Clp is a CRP-like protein from Gammaproteobacteria, a member of a well-known family of transcription regulators. The sequence used here may represent one domain of it.

Target sequence: MAAHRRHYPKNHTILHEGDAPDSLYLILEGSVSIIFEDEDGREMVLAYLNPGDFFGEMSLFPEMESRSAIARTRKPTVVSELGFQPFRELAHKYPDLMFVLGHQLAKRLRDTTRRAADLAFVDVAGRIARTLLTLTDDPGHEVVEGGRVVRISRQELARIVGCSREMAGRVLKSLEEDGIVQVKGRAILVPEDTRQSLGTEG

The binder was a helical minibinder of 72 residues.

Starting sequence: GLEELIEEARRRAAREPPEVAFGLIAAAQGYRLSYDEIEADPGLSEEERRRRLRRAEEDYRRSFRRIFRERR

Computed backbone of the complex, before any changes:
């Protein structure tokens, strides 16, 4: 009888990078991290999976030849393992199974897309902050009590840093909410303590 | 309530073969999805919300029973 329930200790790698899994895994107890490893060996957690979550789904779509992510336990974990053919037969019997799997995959796609967008936001924020600092040294700035004023539209900022106008607007709003700048129309006040902080860190 | 039924399904799945475990978790998660969708709908009256929640629970219990009736 093939073993169908597996017990793993904390910090155990169930799926290694590049594995060609032939089974789908269901977490019954514990938790698993889905991890991407970059060229330098640095690991990024793509998802935390909990009881009721599936992983190893690439076993369902062998023709895609996708690179397997690392699956590693976060604490003692129990999984139920089911091969590709038995799963397909089960899904015919209980069609809702495929819907639930699809929903889990859609949620992971949404979460990954949001993280990618957040990374792009952080990168653009850094570029906008640096651009504003550079502009405060430009002959066209105004020196006021407490800082310097730069006059620039969101469209022009977007062109300089290479982002959309909408992104530039969101970044400026975020910087203002954090107290890093003050925005009034096209006038952007960069406080003197902000200039020292960003210049020192720059 | 919802959380008790979901936890019961998880505890039961831990003691069952994969075919049953996968089915139980699918049924429980399908129920959670329906529950959350009903709770989040601002257009429902309180009476209609309660009616739909009862139906979702009944559908879940039906799926639960079917899984054990048809397992092999």
């Amino acid at each position: 009888m093939a073993a169908h329930r597996r017990h793993y200790p904390k910090n155990h790698t169930i799926l290694h990078e590049g594995d060609a899994p032939d089974s789908l895994y269901l977490i019954l107890e514990g938790s698993v991290s889905i991890i991407f490893e970059d060229e330098d060996g640095r690991e990024m957690v793509l998802a935390y999976l909990n009881p009721g979550d599936f992983f190893g789904e690439m076993s369902l779509f062998p023709e895609m030849e996708s690179r397997s992510a690392i699956a590693r336990t976060r604490k003692p974990t129990v999984v139920s393992e089911l091969g590709f053919q038995p799963f397909r037969e089960l899904a015919h019997k209980y069609p809702d199974l495929m819907f639930v799997l699809g929903h889990q995959l859609a949620k992971r796609l949404r979460d990954t897309t949001r993280r990618a967008a957040d990374l792009a936001f952080v990168d653009v924020a850094g570029r906008i902050a640096r651009t504003l600092l550079t502009l405060t040294d430009d002959p066209g700035h105004e020196v006021v009590e407490g800082g310097r004023v730069v006059r620039i539209s969101r469209q022009e900022l977007a062109r300089i840093v290479g982002c959309s106008r909408e992104m530039a607007g969101r970044v400026l709003k975020s910087l203002e909410e954090d107290g890093i700048v003050q925005v009034k129309g096209r006038a952007i006040l960069v406080p003197e303590d902000t200039r020292q902080s960003l210049g020192t860190e720059g | 309530g919802l959380e008790e039924l979901i936890e019961e399904a998880r505890r039961r799945a831990a003691r069952e073969p994969p075919e049953v475990a996968f089915g139980l978790i699918a049924a429980a998660q399908g129920y959670r999805l329906s529950y959350d969708e009903i709770e989040a709908d601002p257009g429902l009256s309180e009476e209609e919300r309660r009616r739909r929640l009862r139906r979702a629970e009944e559908d879940y219990r039906r799926s639960f029973r079917r899984i054990f009736r048809e397992r092999r």

The site on Clp spanned strands and helices. The strands supplied nonpolar side chains such as L26, L28, F54, V78 and L82, along with the polar R5 and S80. The helices added F87, L90, L97, F99 and V100, together with K93, D96, H103 and Q104, and a loop contributed Y94.

All structures and outcomes described here were predicted by computation, and none was measured. Each variant carried one swap in the binder and was compared with the working design, meaning the best sequence up to that point. At first this was the starting sequence, which could not be placed on the target with confidence.

When the binder took on E16L, its predicted engagement with the target was impaired. The swap replaced an acidic side chain with a hydrophobic one in the loop between the binder's first two helices. Neither version had a reliable bound structure, so no contact could account for the difference. Glutamate stayed.

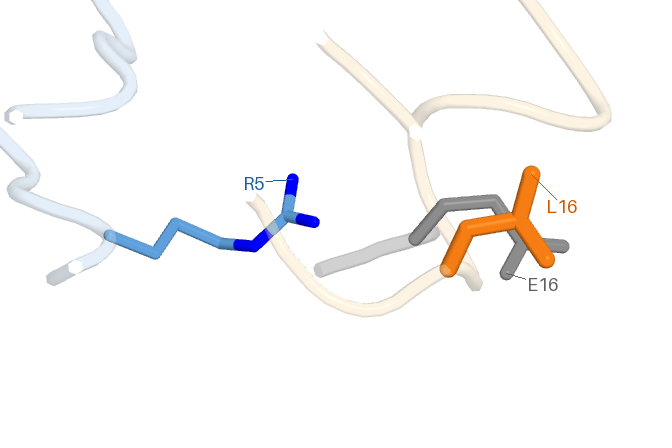
E16L beside target R5, with the old side chain in gray, the new one in orange and the target residue in blue. Throughout, dashed lines are the polar contacts of just the one model drawn; the text goes by what most predictions agree on, which may be fewer bonds.

Applied to the starting binder, I25R was predicted to be detrimental to binding. A branched, nonpolar residue in the second helix became long and positively charged. Such a change can be costly where a side chain must shed water to meet its partner, but with both placements uncertain, that was only a possibility. The swap was dropped.

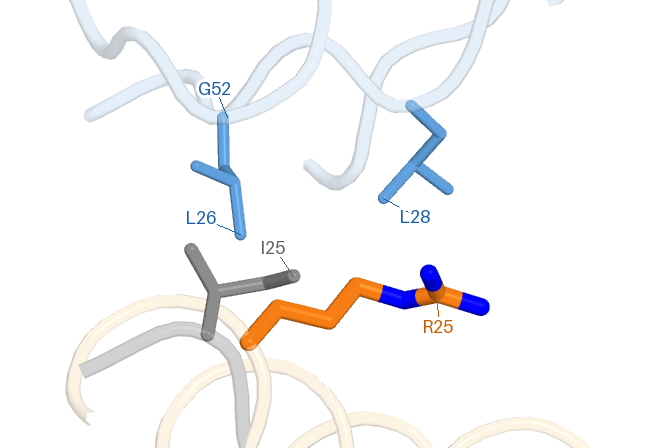
I25R shown with target L26, L28 and G52.

The computed effect of Q29M on binding was unfavorable. Methionine has roughly the reach of glutamine but lacks the amide that donates and accepts hydrogen bonds. There was still no dependable complex to show whether this mattered in the second helix, and the starting sequence remained the working design.

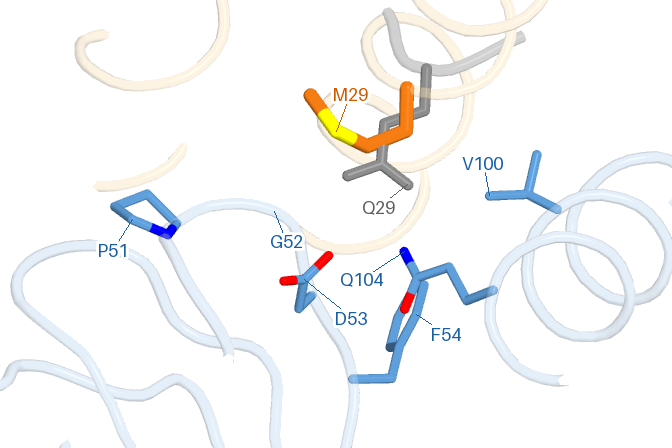
Q29M among target P51, G52, D53, F54, V100 and Q104.

Introducing G23I gave tighter predicted binding. The binder now settled into a credible position, with the new isoleucine on its second helix resting against target L90 and Y94. Glycine has no side chain to offer a leucine or an aromatic ring, so the added nonpolar surface probably helped seat the helix. G23I was carried forward.

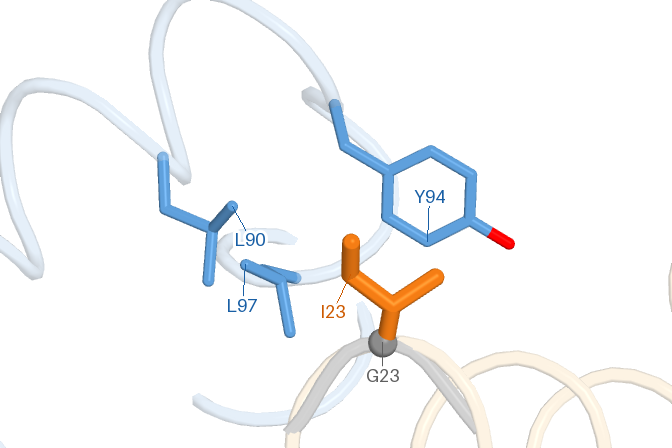
G23I with target L90, Y94 and L97.

With A14L, the binder appeared in the prediction to hold the target far more tightly. Alanine, in the first helix, had made only a backbone hydrogen bond to target R5. Leucine kept that bond and also reached target L28 and V78, plausibly covering a hydrophobic patch on the strands that a methyl group was too short to fill. Binder R10 also came against target L28, and binder F22 against target L97. The working design became A14L/G23I.

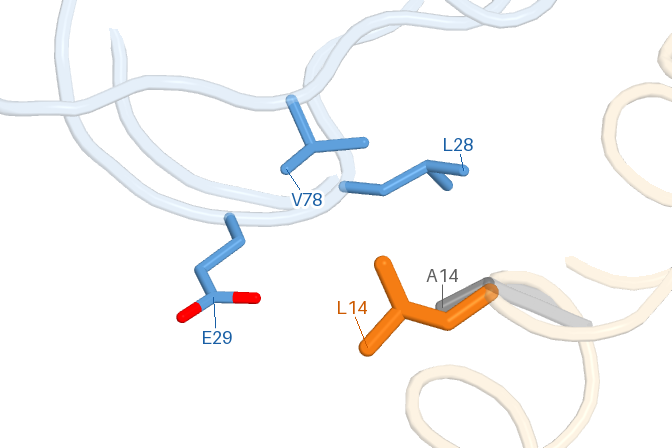
A14L with target L28, E29 and V78.

When the binder took on I23V, its modelled engagement was preserved. Valine, one carbon smaller, still met target L90 and Y94 but fell short of L97. Binder F22 also lost touch with target L97, while binder E70 gained a salt bridge to target K93. These changes may have offset each other, or may simply have mattered little. Isoleucine was retained.

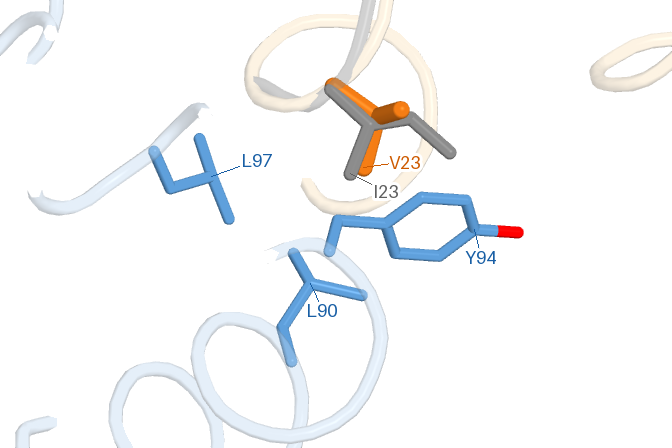
I23V beside target L90, Y94 and L97.

Applied to the working design, E16D was predicted to be strongly detrimental. Aspartate kept the negative charge and the backbone hydrogen bond to target R5, so the loop residue's own contact did not explain the loss. Around it, however, binder P18 gained contact with target R5 and a backbone hydrogen bond to target S80, binder E19 left target L82 and L90, and binder R10 left target L28. Shortening the side chain may have altered how the loop presented both neighboring helices. The swap was not kept.

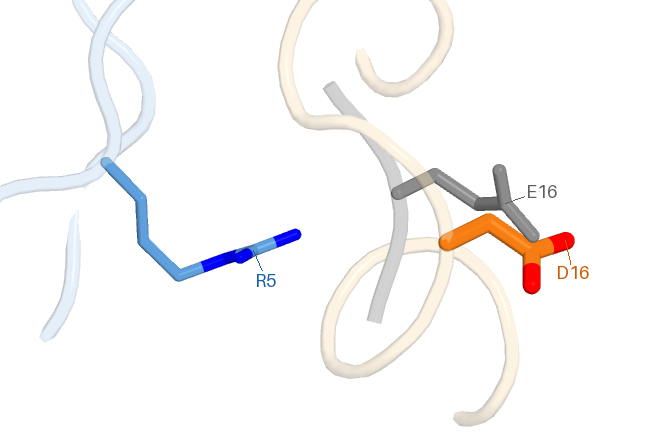
E16D next to target R5.

The effect of F22L on predicted binding was severely detrimental. From the second helix, phenylalanine had reached target L24, Y25, L26, F54, S80 and L82 on the strands, and F87 and L97 on the helices. Leucine held on to L26, F54, L82 and F87 and picked up L90, but gave up the rest. Hydrophobic character alone seemed insufficient for a pocket that suited a broad, flat ring. Phenylalanine stayed.

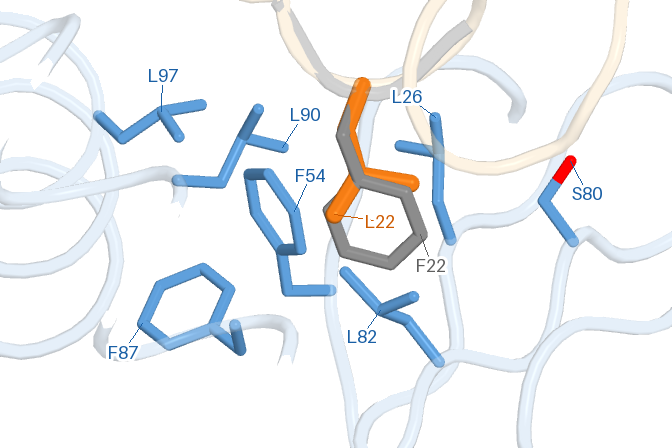
F22L among target L26, F54, S80, L82, F87, L90 and L97.

Introducing G30R led to tighter computed binding. Glycine, farther along the second helix, had only grazed target V100. Arginine lay against target D96 and F99 and formed a salt bridge with D96. Its long side chain likely suited this mixed surface, offering packing to the aromatic ring and a positive tip to the carboxylate. The working design became A14L/G23I/G30R.

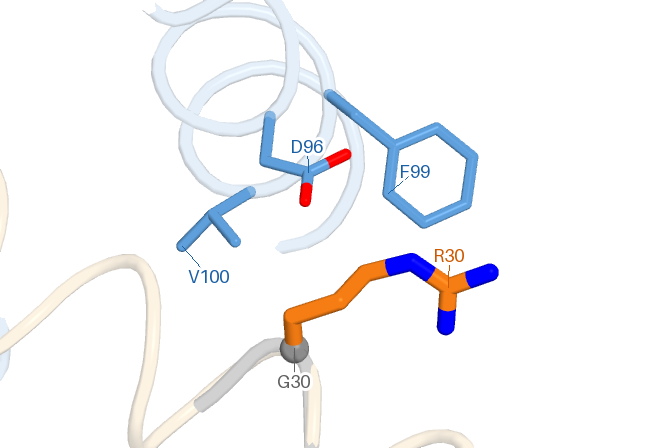
G30R with target D96, F99 and V100.

With L33Y, the binder was predicted to bind about as tightly as before. Leucine in the second helix had touched target F99 and H103, whereas tyrosine touched V100 and H103 and hydrogen-bonded to Q104. Meanwhile, binder Q29 lost its own bond to target Q104, binder P18 left target S80, and binder A26 met target D96. The new hydrogen bond thus looked like an exchange with no net gain, and leucine was retained.

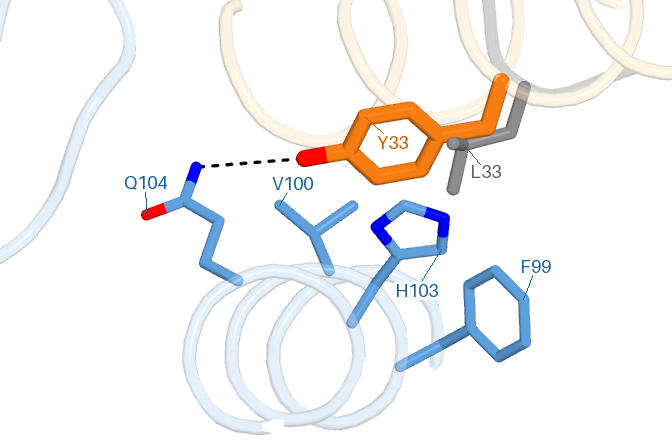
L33Y beside target F99, V100, H103 and Q104.

When the binder took on R66K, its expected engagement was essentially unchanged. Arginine in the third helix had leaned on target Y94. Lysine preserved the charge but found no lasting partner on the target, and binder F22 lost its contact with target Y25. Neither contact seemed to contribute much, and the working design kept arginine.

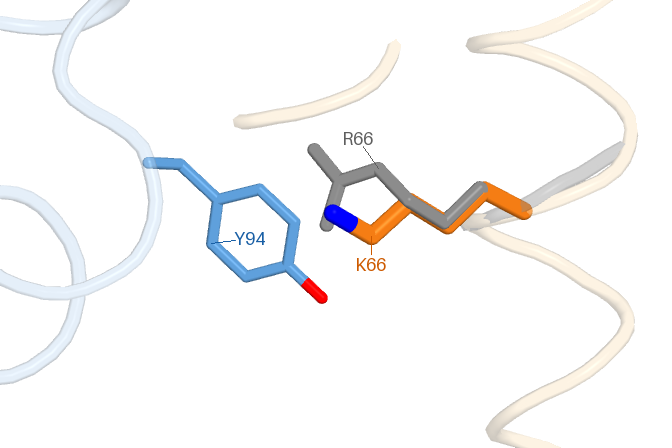
R66K next to target Y94.

Applied to this binder, A21E was predicted to be highly detrimental. The small alanine in the second helix had just brushed target L26 and S80. Glutamate made a salt bridge to target R5, a hydrogen bond to S80 and a contact with L28. Elsewhere, binder R10 lost target P51 and binder L14 lost target V78, while binder P18 traded packing on target S80 for a backbone hydrogen bond and binder A26 met target D96. Fitting a larger, charged group beside nonpolar strand residues may have disturbed the first helix and cost more than the new bonds repaid. Alanine stayed.

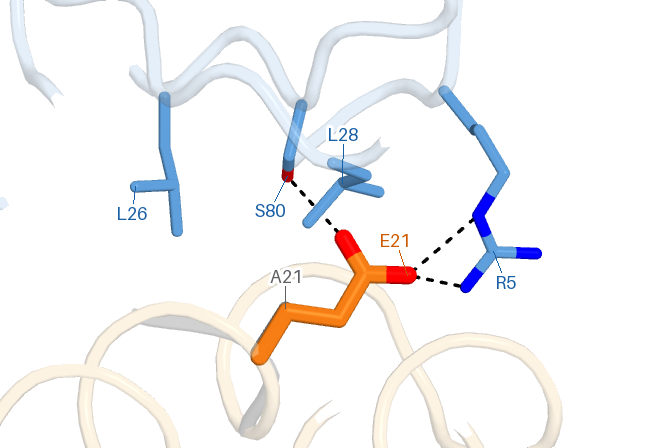
A21E among target R5, L26, L28 and S80.

The modelled effect of I23P on binding was neutral. Proline still rested on target L90 and Y94. Binder P18 moved from target A3 and S80 to L82, binder F22 left target Y25, and binder A26 and I67 gained target D96 and Y94, respectively. Because proline usually strains a helix, its tolerance suggested that nonpolar contact mattered more here than helix-forming tendency. Isoleucine remained in place.

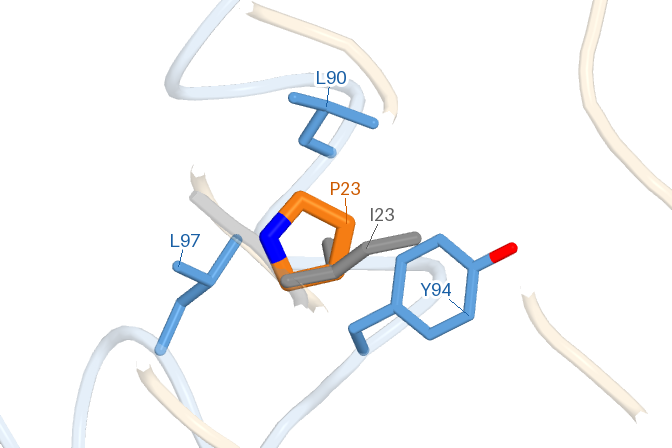
I23P with target L90, Y94 and L97.

Introducing E16Y gave looser predicted binding. The loop's backbone hydrogen bond to target R5 survived, and binder A13 added another. As with aspartate, binder P18 gained contact with target R5 and a backbone bond to target S80. It also stopped packing on S80, and binder F22 lost target L97. Together with the leucine and aspartate results, this suggested that glutamate supported the loop's arrangement indirectly, and it was kept.

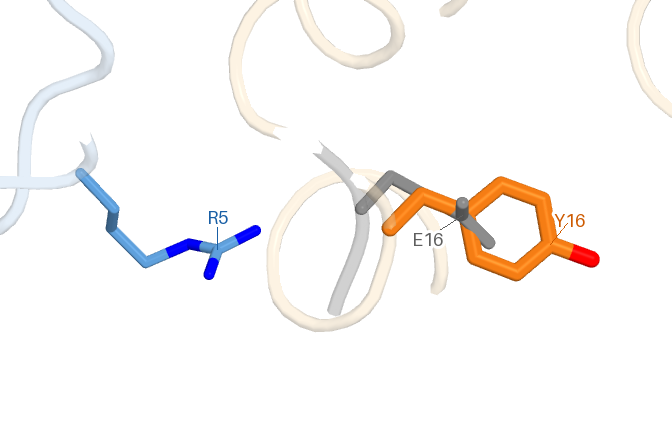
E16Y beside target R5.

With R66Y, the binder appeared in the model to bind about as tightly. Tyrosine took over the arginine's contact with target Y94, while binder R30 lost its salt bridge to target D96. This third-helix position therefore accepted aromatic as well as basic residues, and the result hinted that the value of R30 did not rest on charge pairing alone. The swap was not adopted.

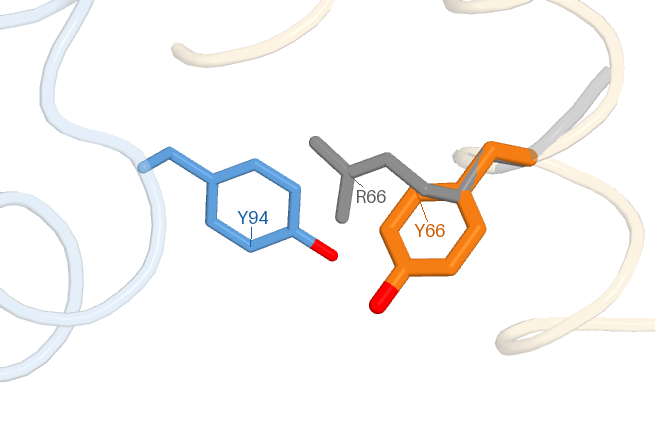
R66Y next to target Y94.

When the binder took on I23V, this time with G30R present, its predicted engagement was again preserved. Valine and isoleucine both contacted target L90 and Y94, and no other contact changed. The smaller branched side chain seemed sufficient for this patch but offered no advantage, so isoleucine stayed.

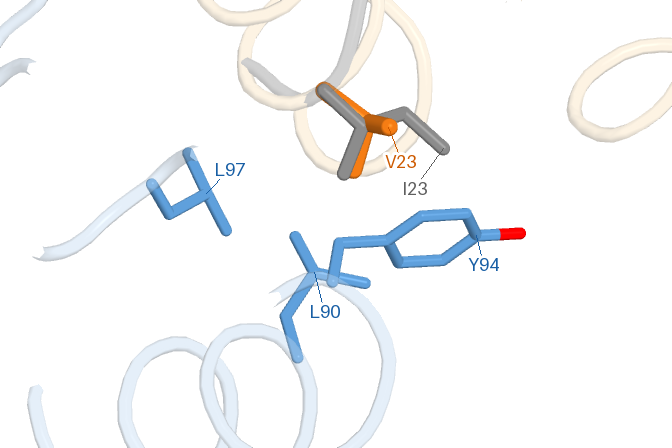
I23V shown with target L90, Y94 and L97.

Applied to the working design, F22R was predicted to be very damaging to binding. Phenylalanine had linked the target's strands and helices through a largely hydrophobic pocket, and with arginine the binder could no longer be placed reliably at all. The likely cause was the cost of burying a charge among residues such as target L26, F54 and F87, added to the loss of a ring that leucine had also failed to replace. The swap was discarded.

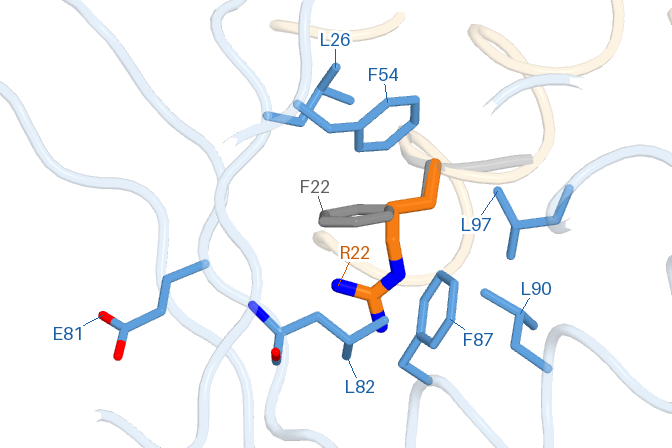
F22R, laid onto the earlier design's pose, with target L26, F54, E81, L82, F87, L90 and L97.

The computed effect of P17E on binding was neutral. This loop proline had made only glancing contact with target R5, and glutamate formed no persistent contact, despite carrying a charge opposite to that arginine's. Unlike its neighbor at binder position 16, this side chain seemed to matter little. Proline was retained.

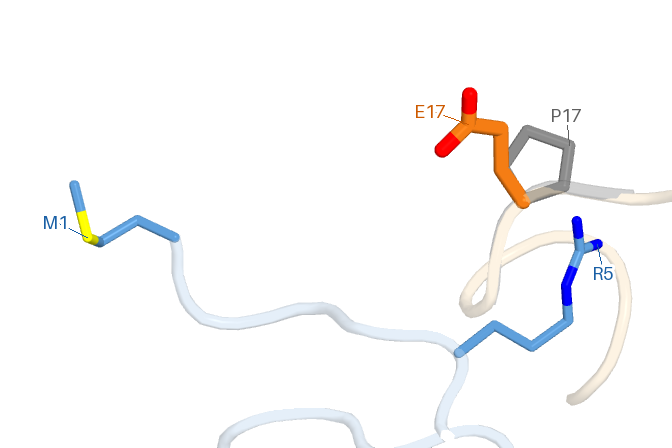
P17E with target M1 and R5.

The best design of the series was A14L/G23I/G30R. It ranked far above the starting sequence in predicted binding, and its interface was modelled with confidence.

Final sequence: GLEELIEEARRRALREPPEVAFILIAAAQRYRLSYDEIEADPGLSEEERRRRLRRAEEDYRRSFRRIFRERR

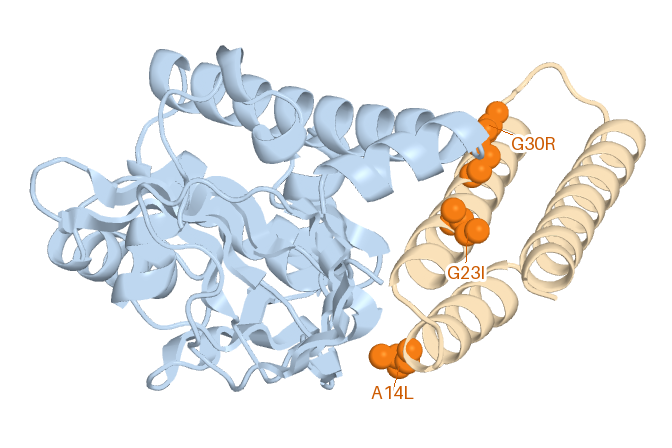
The whole final complex, with the target in pale blue, the binder in pale orange and the side chains of A14L/G23I/G30R as orange spheres.

Overall, the predictions favored a binder whose second helix carried the interface, anchored by phenylalanine at position 22 between the target's strands and helices. Around that anchor they favored leucine at binder position 14 against target L28 and V78, and a nonpolar side chain at position 23 against target L90 and Y94, where isoleucine, valine and proline served about equally. Arginine at position 30 suited target D96 and F99. In the final model, binder I25 lay on target L26 and G52, and binder Q29 hydrogen-bonded to target Q104 and the G52 backbone, consistent with a need for a hydrophobic group at the former position and a polar amide at the latter.

The predictions also favored keeping binder position 21 small and position 16 as glutamate, while positions 17, 33 and 66 tolerated the alternatives tried. They disfavored shrinking the aromatic anchor, leaving glycine at 23 or 30, and placing a charge at 21, 22 or 25 beside the target's hydrophobic strands, even where that charge found a partner.